Side-chain replacements in a nanobody designed against a DUF4259 domain-containing protein

Target, a DUF4259 domain-containing protein from Paracoccaceae: MGTFGPGPLDNDTALDFLSEAERREDVLAALEGLKPHLGQSVPADLSERALAAAELVAFAMGRGRTDTAARLDDRIRAMDLSDLVEAARESVSGVMMGGELLDLWGEGDPAEFNSAISDLIDRLNPEVPYTPEPEMDDAPKAVCCFCNSPIGTEKAFEIDVRFQSTSFSESSWPKTAHVGCLNARLDPRHFVQAWTIEDPD

Starting nanobody, numbered sequentially along the chain: QVQLQESGGGLVQAGGSLRLSCAASGTTSDRYVAGWYRQAPGKQREWVAGIVLDRYTQYADFVKGRFTISRDNAKNTVFLQMNSLKPEDTAVYYCNRRDFDSKEPDAPWGKGTQVTVSS

All structures and binding effects described here are predicted by computation, and none has been measured.

(1) Y56F, in CDR2, gives a poorer predicted binder than the starting design. The binder's Tyr56 lies against target Ile121 and hydrogen-bonds to target Asp122. Phenylalanine, lacking the hydroxyl, loses that bond and rests on target Arg89, Val92 and Ile121. The binder's Arg55 forms a salt bridge with Asp122, which apparently does not compensate. The starting sequence remains the working design.

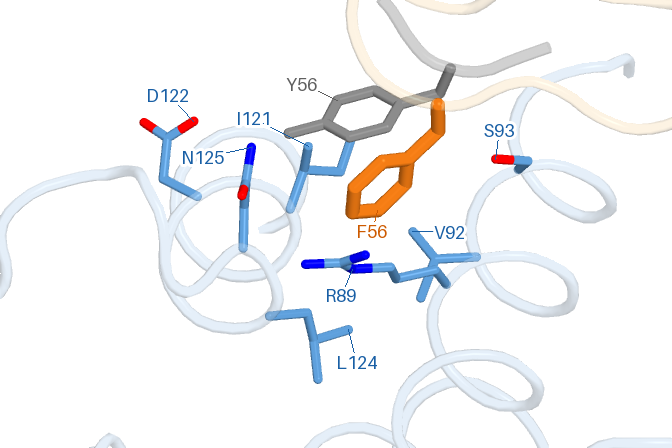
Y56F near target Arg89, Val92, Ile121 and Asp122, with the old side chain in gray, the new one in orange and target residues in blue. Dashes in these pictures mark polar contacts in a single prediction; some don't hold up in repeat predictions, and the text doesn't count them.

(2) R98L, in CDR3, is predicted to be severely damaging and is dropped. The binder's Arg98 donates a hydrogen bond to the backbone of target Met96, which the shorter, nonpolar leucine side chain cannot do. The variant cannot be placed reliably on the target, suggesting that the reach or polarity of arginine matters here.

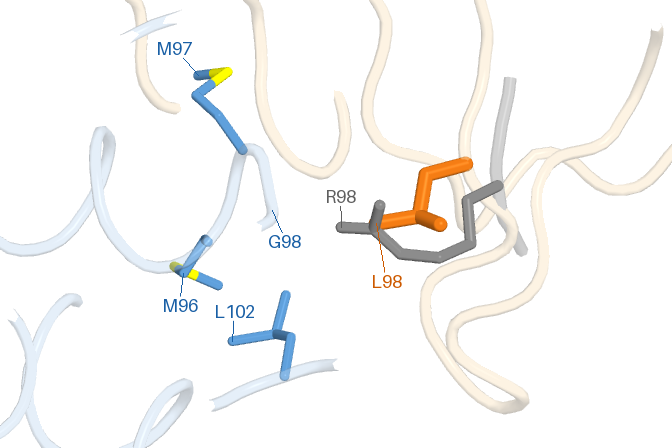
R98L with target Met96, Met97, Gly98 and Leu102.

(3) G50T/Y56R/D101K ranks far worse and is discarded. In the working design, Gly50 (CDR2) only grazes target Met97, Asp101 (CDR3) only grazes target Asn114, and Tyr56 engages target Ile121 and Asp122. The replacements add bulk at the glycine, remove the aromatic ring and make the binder more positive. With no dependable model of the complex, their effects cannot be separated.

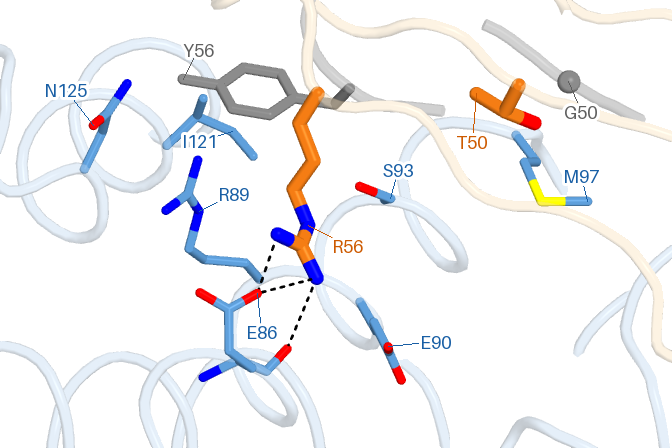
Y56R and G50T with target Arg89, Glu90, Ser93, Met97 and Ile121.

(4) With G50L/R98I/F100L, predicted affinity is much lower, and the working design is unchanged. The binder's Phe100, in CDR3, covers target Met96, Asn114 and Ile117 and makes a backbone hydrogen bond to Asn114. The variant shrinks this ring to leucine, again removes the polar tip of Arg98 and fills the space at Gly50. Its position on the target is uncertain, and any of these changes could contribute.

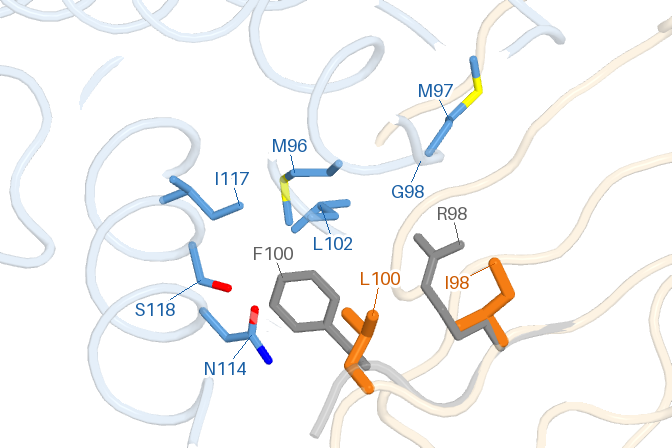
F100L and R98I, overlaid on the earlier design's pose, with target Met96, Leu102, Asn114 and Ile117.

(5) V33W/R98V is a far poorer predicted binder and is set aside. The binder's Val33, in CDR1, sits against target Met97, where a much larger tryptophan may not fit. However, valine at position 98 cannot replace the arginine's hydrogen bond, and losing that arginine was already costly on its own. No reliable binding mode emerges, so the tryptophan cannot be judged separately.

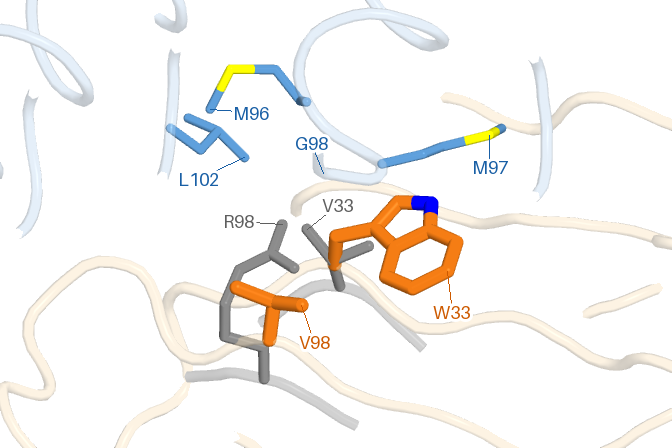
V33W and R98V with target Met96, Met97 and Leu102.

(6) The modelled interface deteriorates sharply with R31L/Y56W/F100L, which is not kept. The binder's Trp56 spreads over target Arg89, Val92, Ile121 and Leu124 but lacks the tyrosine's bond to target Asp122. Leu100 retains target Met96 and Asn114 while losing Ile117 and the backbone hydrogen bond. In CDR1, Leu31 gives up the arginine's marginal contact with target Ser118, and the binder's Gln58 no longer bonds to target Ser93. Broader packing at position 56 does not appear to offset these losses.

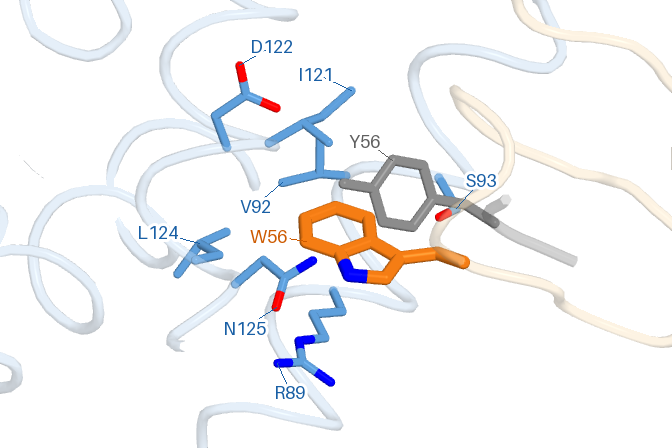
Y56W with target Arg89, Val92, Ile121, Asp122 and Leu124.

(7) L53F/Y56V ranks better and becomes the working design. In CDR2, Phe53 keeps the leucine's contact with target Met96 and also reaches target Ile121, previously covered by Tyr56, while the small Val56 settles on target Ser93. The binder's Arg31 and Arg55 gain salt bridges to target Asp122 and Glu127, respectively, although Gln58, Arg98 and Phe100 each lose a hydrogen bond. The two replacements may be complementary, with the ring at position 53 taking over hydrophobic surface vacated by the tyrosine.

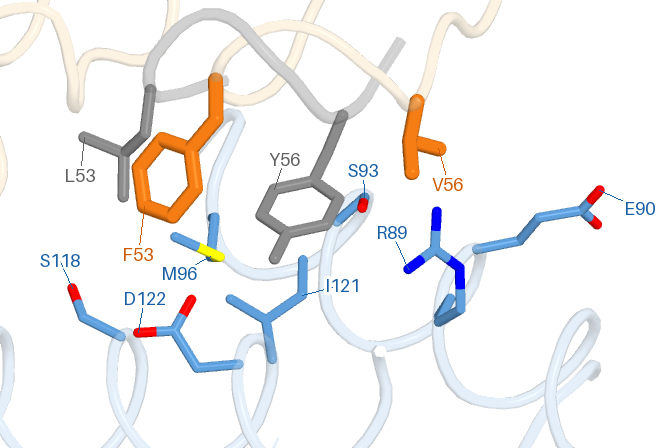
Y56V and L53F with target Ser93, Met96, Ile121 and Asp122.

(8) Predicted affinity is lower for F53L/R55G, so neither replacement is adopted. The binder's Leu53 touches target Met96 and Ser118 but no longer Ile121. Glycine at position 55, also in CDR2, removes both the salt bridge to target Glu127 and a like-charge approach to target Arg89. The binder's Asp54 now pairs with Arg89 and contacts Ile121. Loss of the ring is a plausible cost, but the variant does not isolate it.

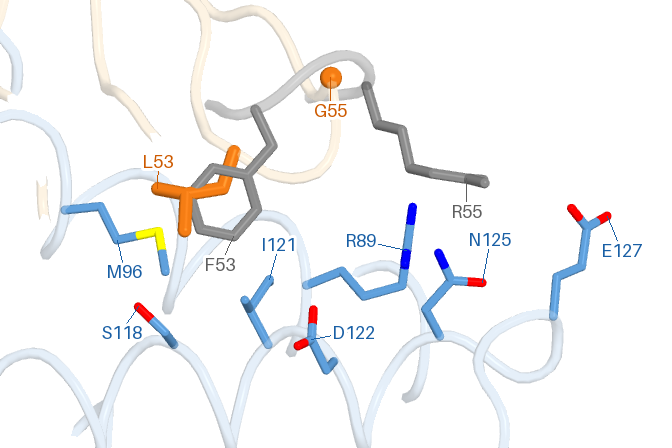
F53L and R55G with target Arg89, Met96, Ser118, Ile121 and Glu127.

(9) F100V ranks far worse, and Phe100 stays. The binder's phenylalanine spans target Met96 and Asn114, whereas valine reaches only Asn114, although it gains a backbone hydrogen bond there. The binder's Arg31 also loses its salt bridge to target Asp122, which pairs with Arg55 instead. Valine is probably too short to cover the methionine from this position.

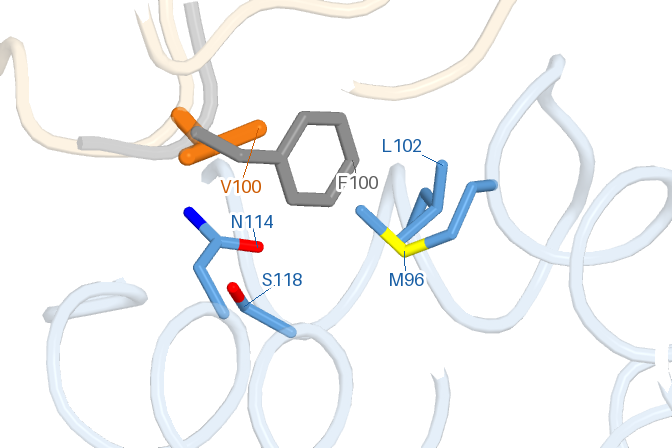
F100V with target Met96, Leu102, Asn114 and Ser118.

(10) G50R/I51P/V52Y is predicted to be highly damaging and is rejected. In CDR2, Val52 fits against target Ser93, Met96 and Met97, while Gly50 and Ile51 lie at the edge of contact with Met97. Arginine and tyrosine may crowd this helical surface, and proline may distort the binder's backbone. These explanations remain tentative because the complex cannot be modelled with confidence.

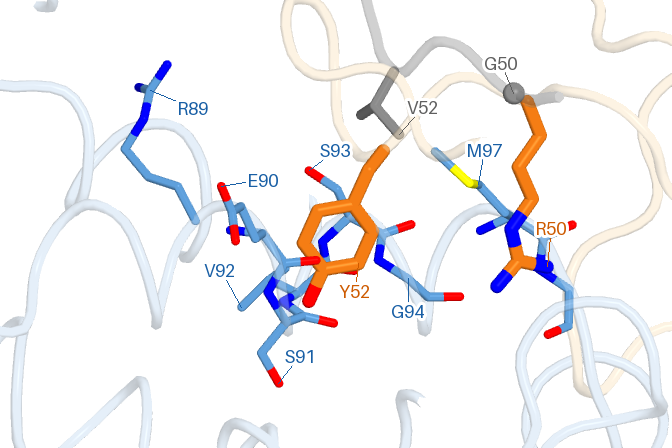
V52Y and G50R, overlaid on the earlier design's pose, with target Glu90, Ser93, Gly94 and Met97.

(11) Q58L gives a better predicted binder and is carried forward. The binder's Gln58, in CDR2, hydrogen-bonds to the backbone of target Glu90 and touches target Met97. Leucine instead lies against target Glu90 and Ser93, and the binder's Val56 gains contact with target Arg89. The improvement comes despite losing that hydrogen bond and the salt bridge from the binder's Arg55 to target Glu127. Close nonpolar packing seems to suit this helix face, since even polar residues expose carbon atoms to pack against.

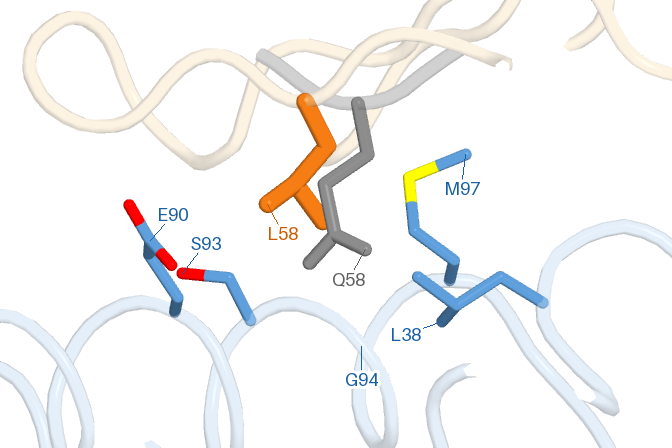
Q58L with target Leu38, Glu90, Ser93 and Met97.

(12) With R31L/R98Y, the modelled interface deteriorates markedly, and both arginines are retained. The binder's Leu31 cannot maintain the salt bridge to target Asp122 and makes no stable contact. Tyr98 exchanges the arginine's packing on target Leu102 for packing and a hydrogen bond with target Asn114. Either change may be costly, and the new hydrogen bond does not rescue the pair.

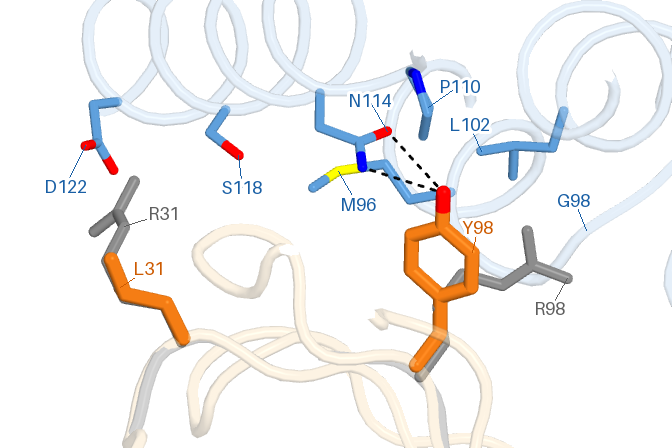
R98Y and R31L with target Met96, Leu102, Asn114 and Asp122.

(13) Predicted affinity falls steeply with A34R/V52A, which is discarded. Alanine at binder position 52 scarcely reaches target Ser93 and Met96, both of which valine packs against. Arg34, in CDR1, remains as marginal to target Met97 as the alanine it replaces. The binder's Arg31 trades its salt bridge with target Asp122 for a hydrogen bond to target Ser118. Reduced packing is a likely cost, though the large, charged Arg34 could also disturb the nanobody itself.

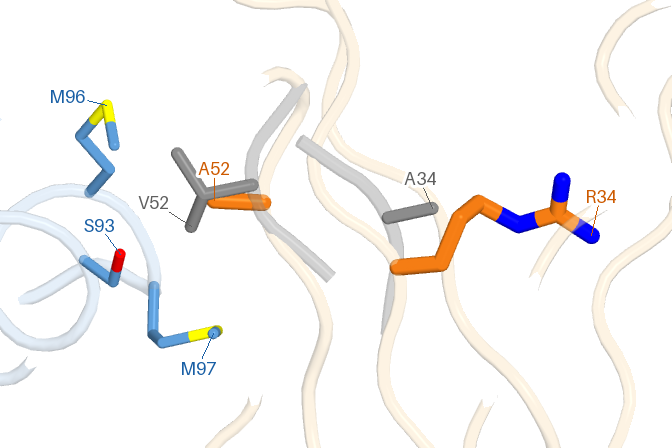
V52A and A34R with target Ser93, Met96 and Met97.

(14) A107G, in CDR3, ranks worse, so Ala107 is kept. Neither residue makes lasting contact with the target, and the binder's Arg98 even regains its bond to the backbone of target Met96. The contacts do not explain the decline, although glycine may make the loop more flexible.

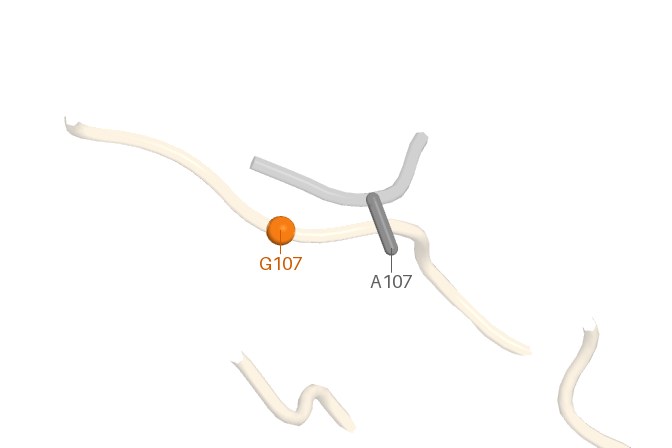
A107G, with no target residue near enough to be drawn.

(15) F100L/E104D/D106E is a much poorer predicted binder and is not pursued. The binder's Leu100 keeps target Met96 and Asn114 and adds Ser118, but loses the ring's contacts with Leu102 and Ile117. The binder's Val52 and Phe53 also lose contact with Met96. The two acidic CDR3 positions have no stable target contact before or after, so any effect of theirs is presumably indirect.

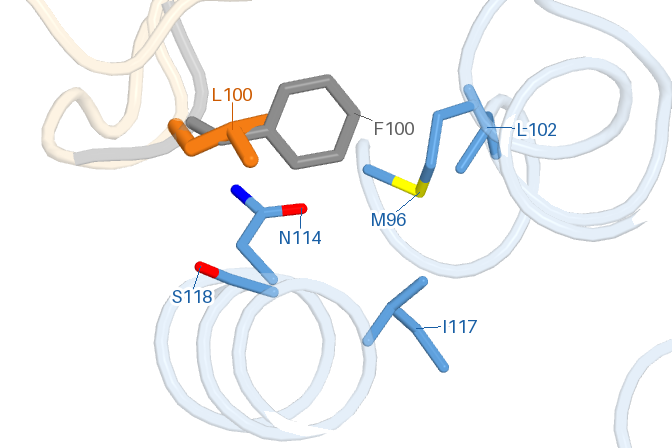
F100L with target Met96, Leu102, Asn114, Ile117 and Ser118.

(16) The modelled interface improves with A34M/R55G/F100L, which becomes the working design. The binder's Leu100 makes the same contacts as in variant 15, suggesting that the accompanying replacements account for the different outcomes. Met34 has no stable target contact, and Gly55 gives up the arginine's packing on target Asn125. The binder's Asp54 forms a salt bridge with target Arg89, framework Tyr37 bonds to the backbone of target Met97, and Arg31 bonds to target Ser118. Removing Arg55 may free Asp54 to pair with Arg89, but the same bridge appears in the poorer variant 8, so no single replacement can take the credit.

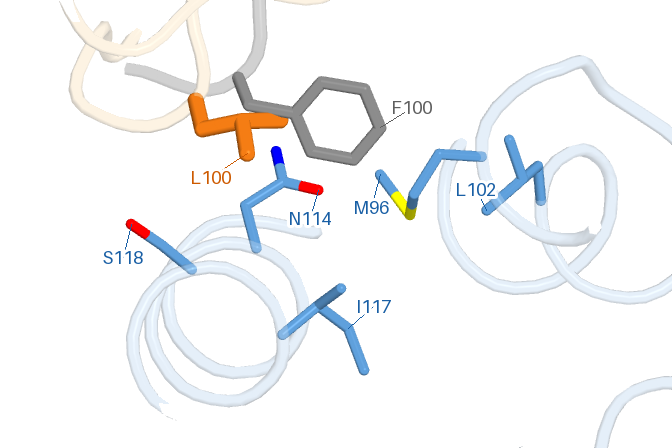
F100L with target Met96, Asn114 and Ser118, alongside Leu102 and Ile117.

(17) F53V/V56F ranks worse and leaves the working design unchanged. The binder's Val53 keeps target Ile121 and adds Ser118. Phe56 adds target Glu86 to the Arg89, Glu90 and Ser93 already touched by valine, and the binder's Asp54 gains a hydrogen bond to target Asn125. These wider contacts do not explain the decline, but the result fits a preference for the ring at position 53 and the small side chain at 56.

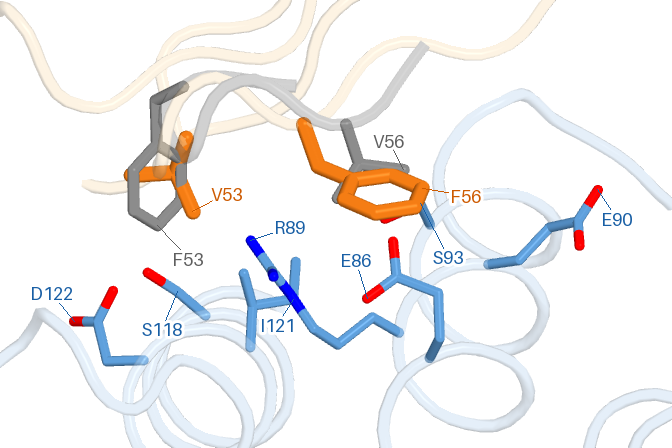
V56F and F53V with target Glu86, Arg89, Glu90, Ser93, Ser118 and Ile121.

The best design overall is variant 16, which carries A34M/L53F/R55G/Y56V/Q58L/F100L. It ranks far better than the starting design, and its interface is predicted with confidence.

Final sequence: QVQLQESGGGLVQAGGSLRLSCAASGTTSDRYVMGWYRQAPGKQREWVAGIVFDGVTLYADFVKGRFTISRDNAKNTVFLQMNSLKPEDTAVYYCNRRDLDSKEPDAPWGKGTQVTVSS

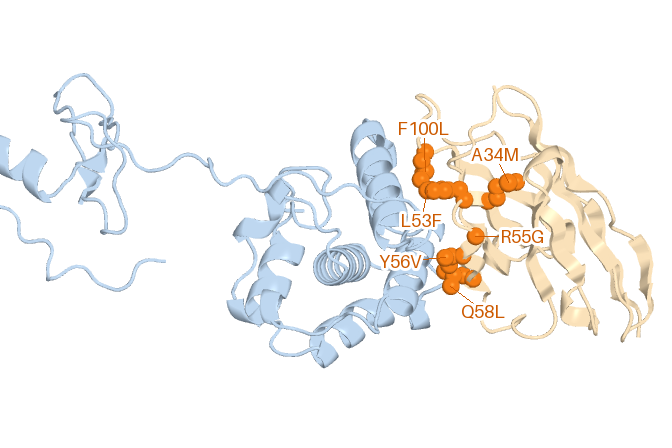
The final complex, with the target in pale blue, the binder in pale orange and side chains that differ from the start as orange spheres.

Against this target, the predictions favor a compact nonpolar surface with polar contacts around it. The binder's Val33 covers target Met96 and Met97, and its framework Trp47 meets target Leu38, Gly39 and Met97. The binder's Val52, Val56 and Leu58 supply modest aliphatic side chains for the helix bearing target Arg89, Glu90 and Ser93, while the aromatic Phe53 covers target Ile121. Binder position 100 appears to need enough length to reach target Met96, which phenylalanine provides, as does leucine in the final combination.

The favored polar contacts join binder Arg31 to target Ser118 and Asp122, binder Asp54 to target Arg89, and binder Tyr37 and Arg98 to the backbone of target Met97 and Met96, respectively. The predictions argue most clearly against replacing the binder's Arg98, shortening position 100 to valine or placing glycine at 107. On evidence from combined replacements only, they also disfavor losing Arg31 or Phe53, enlarging Gly50 or Val33, and making Val52 much larger or smaller.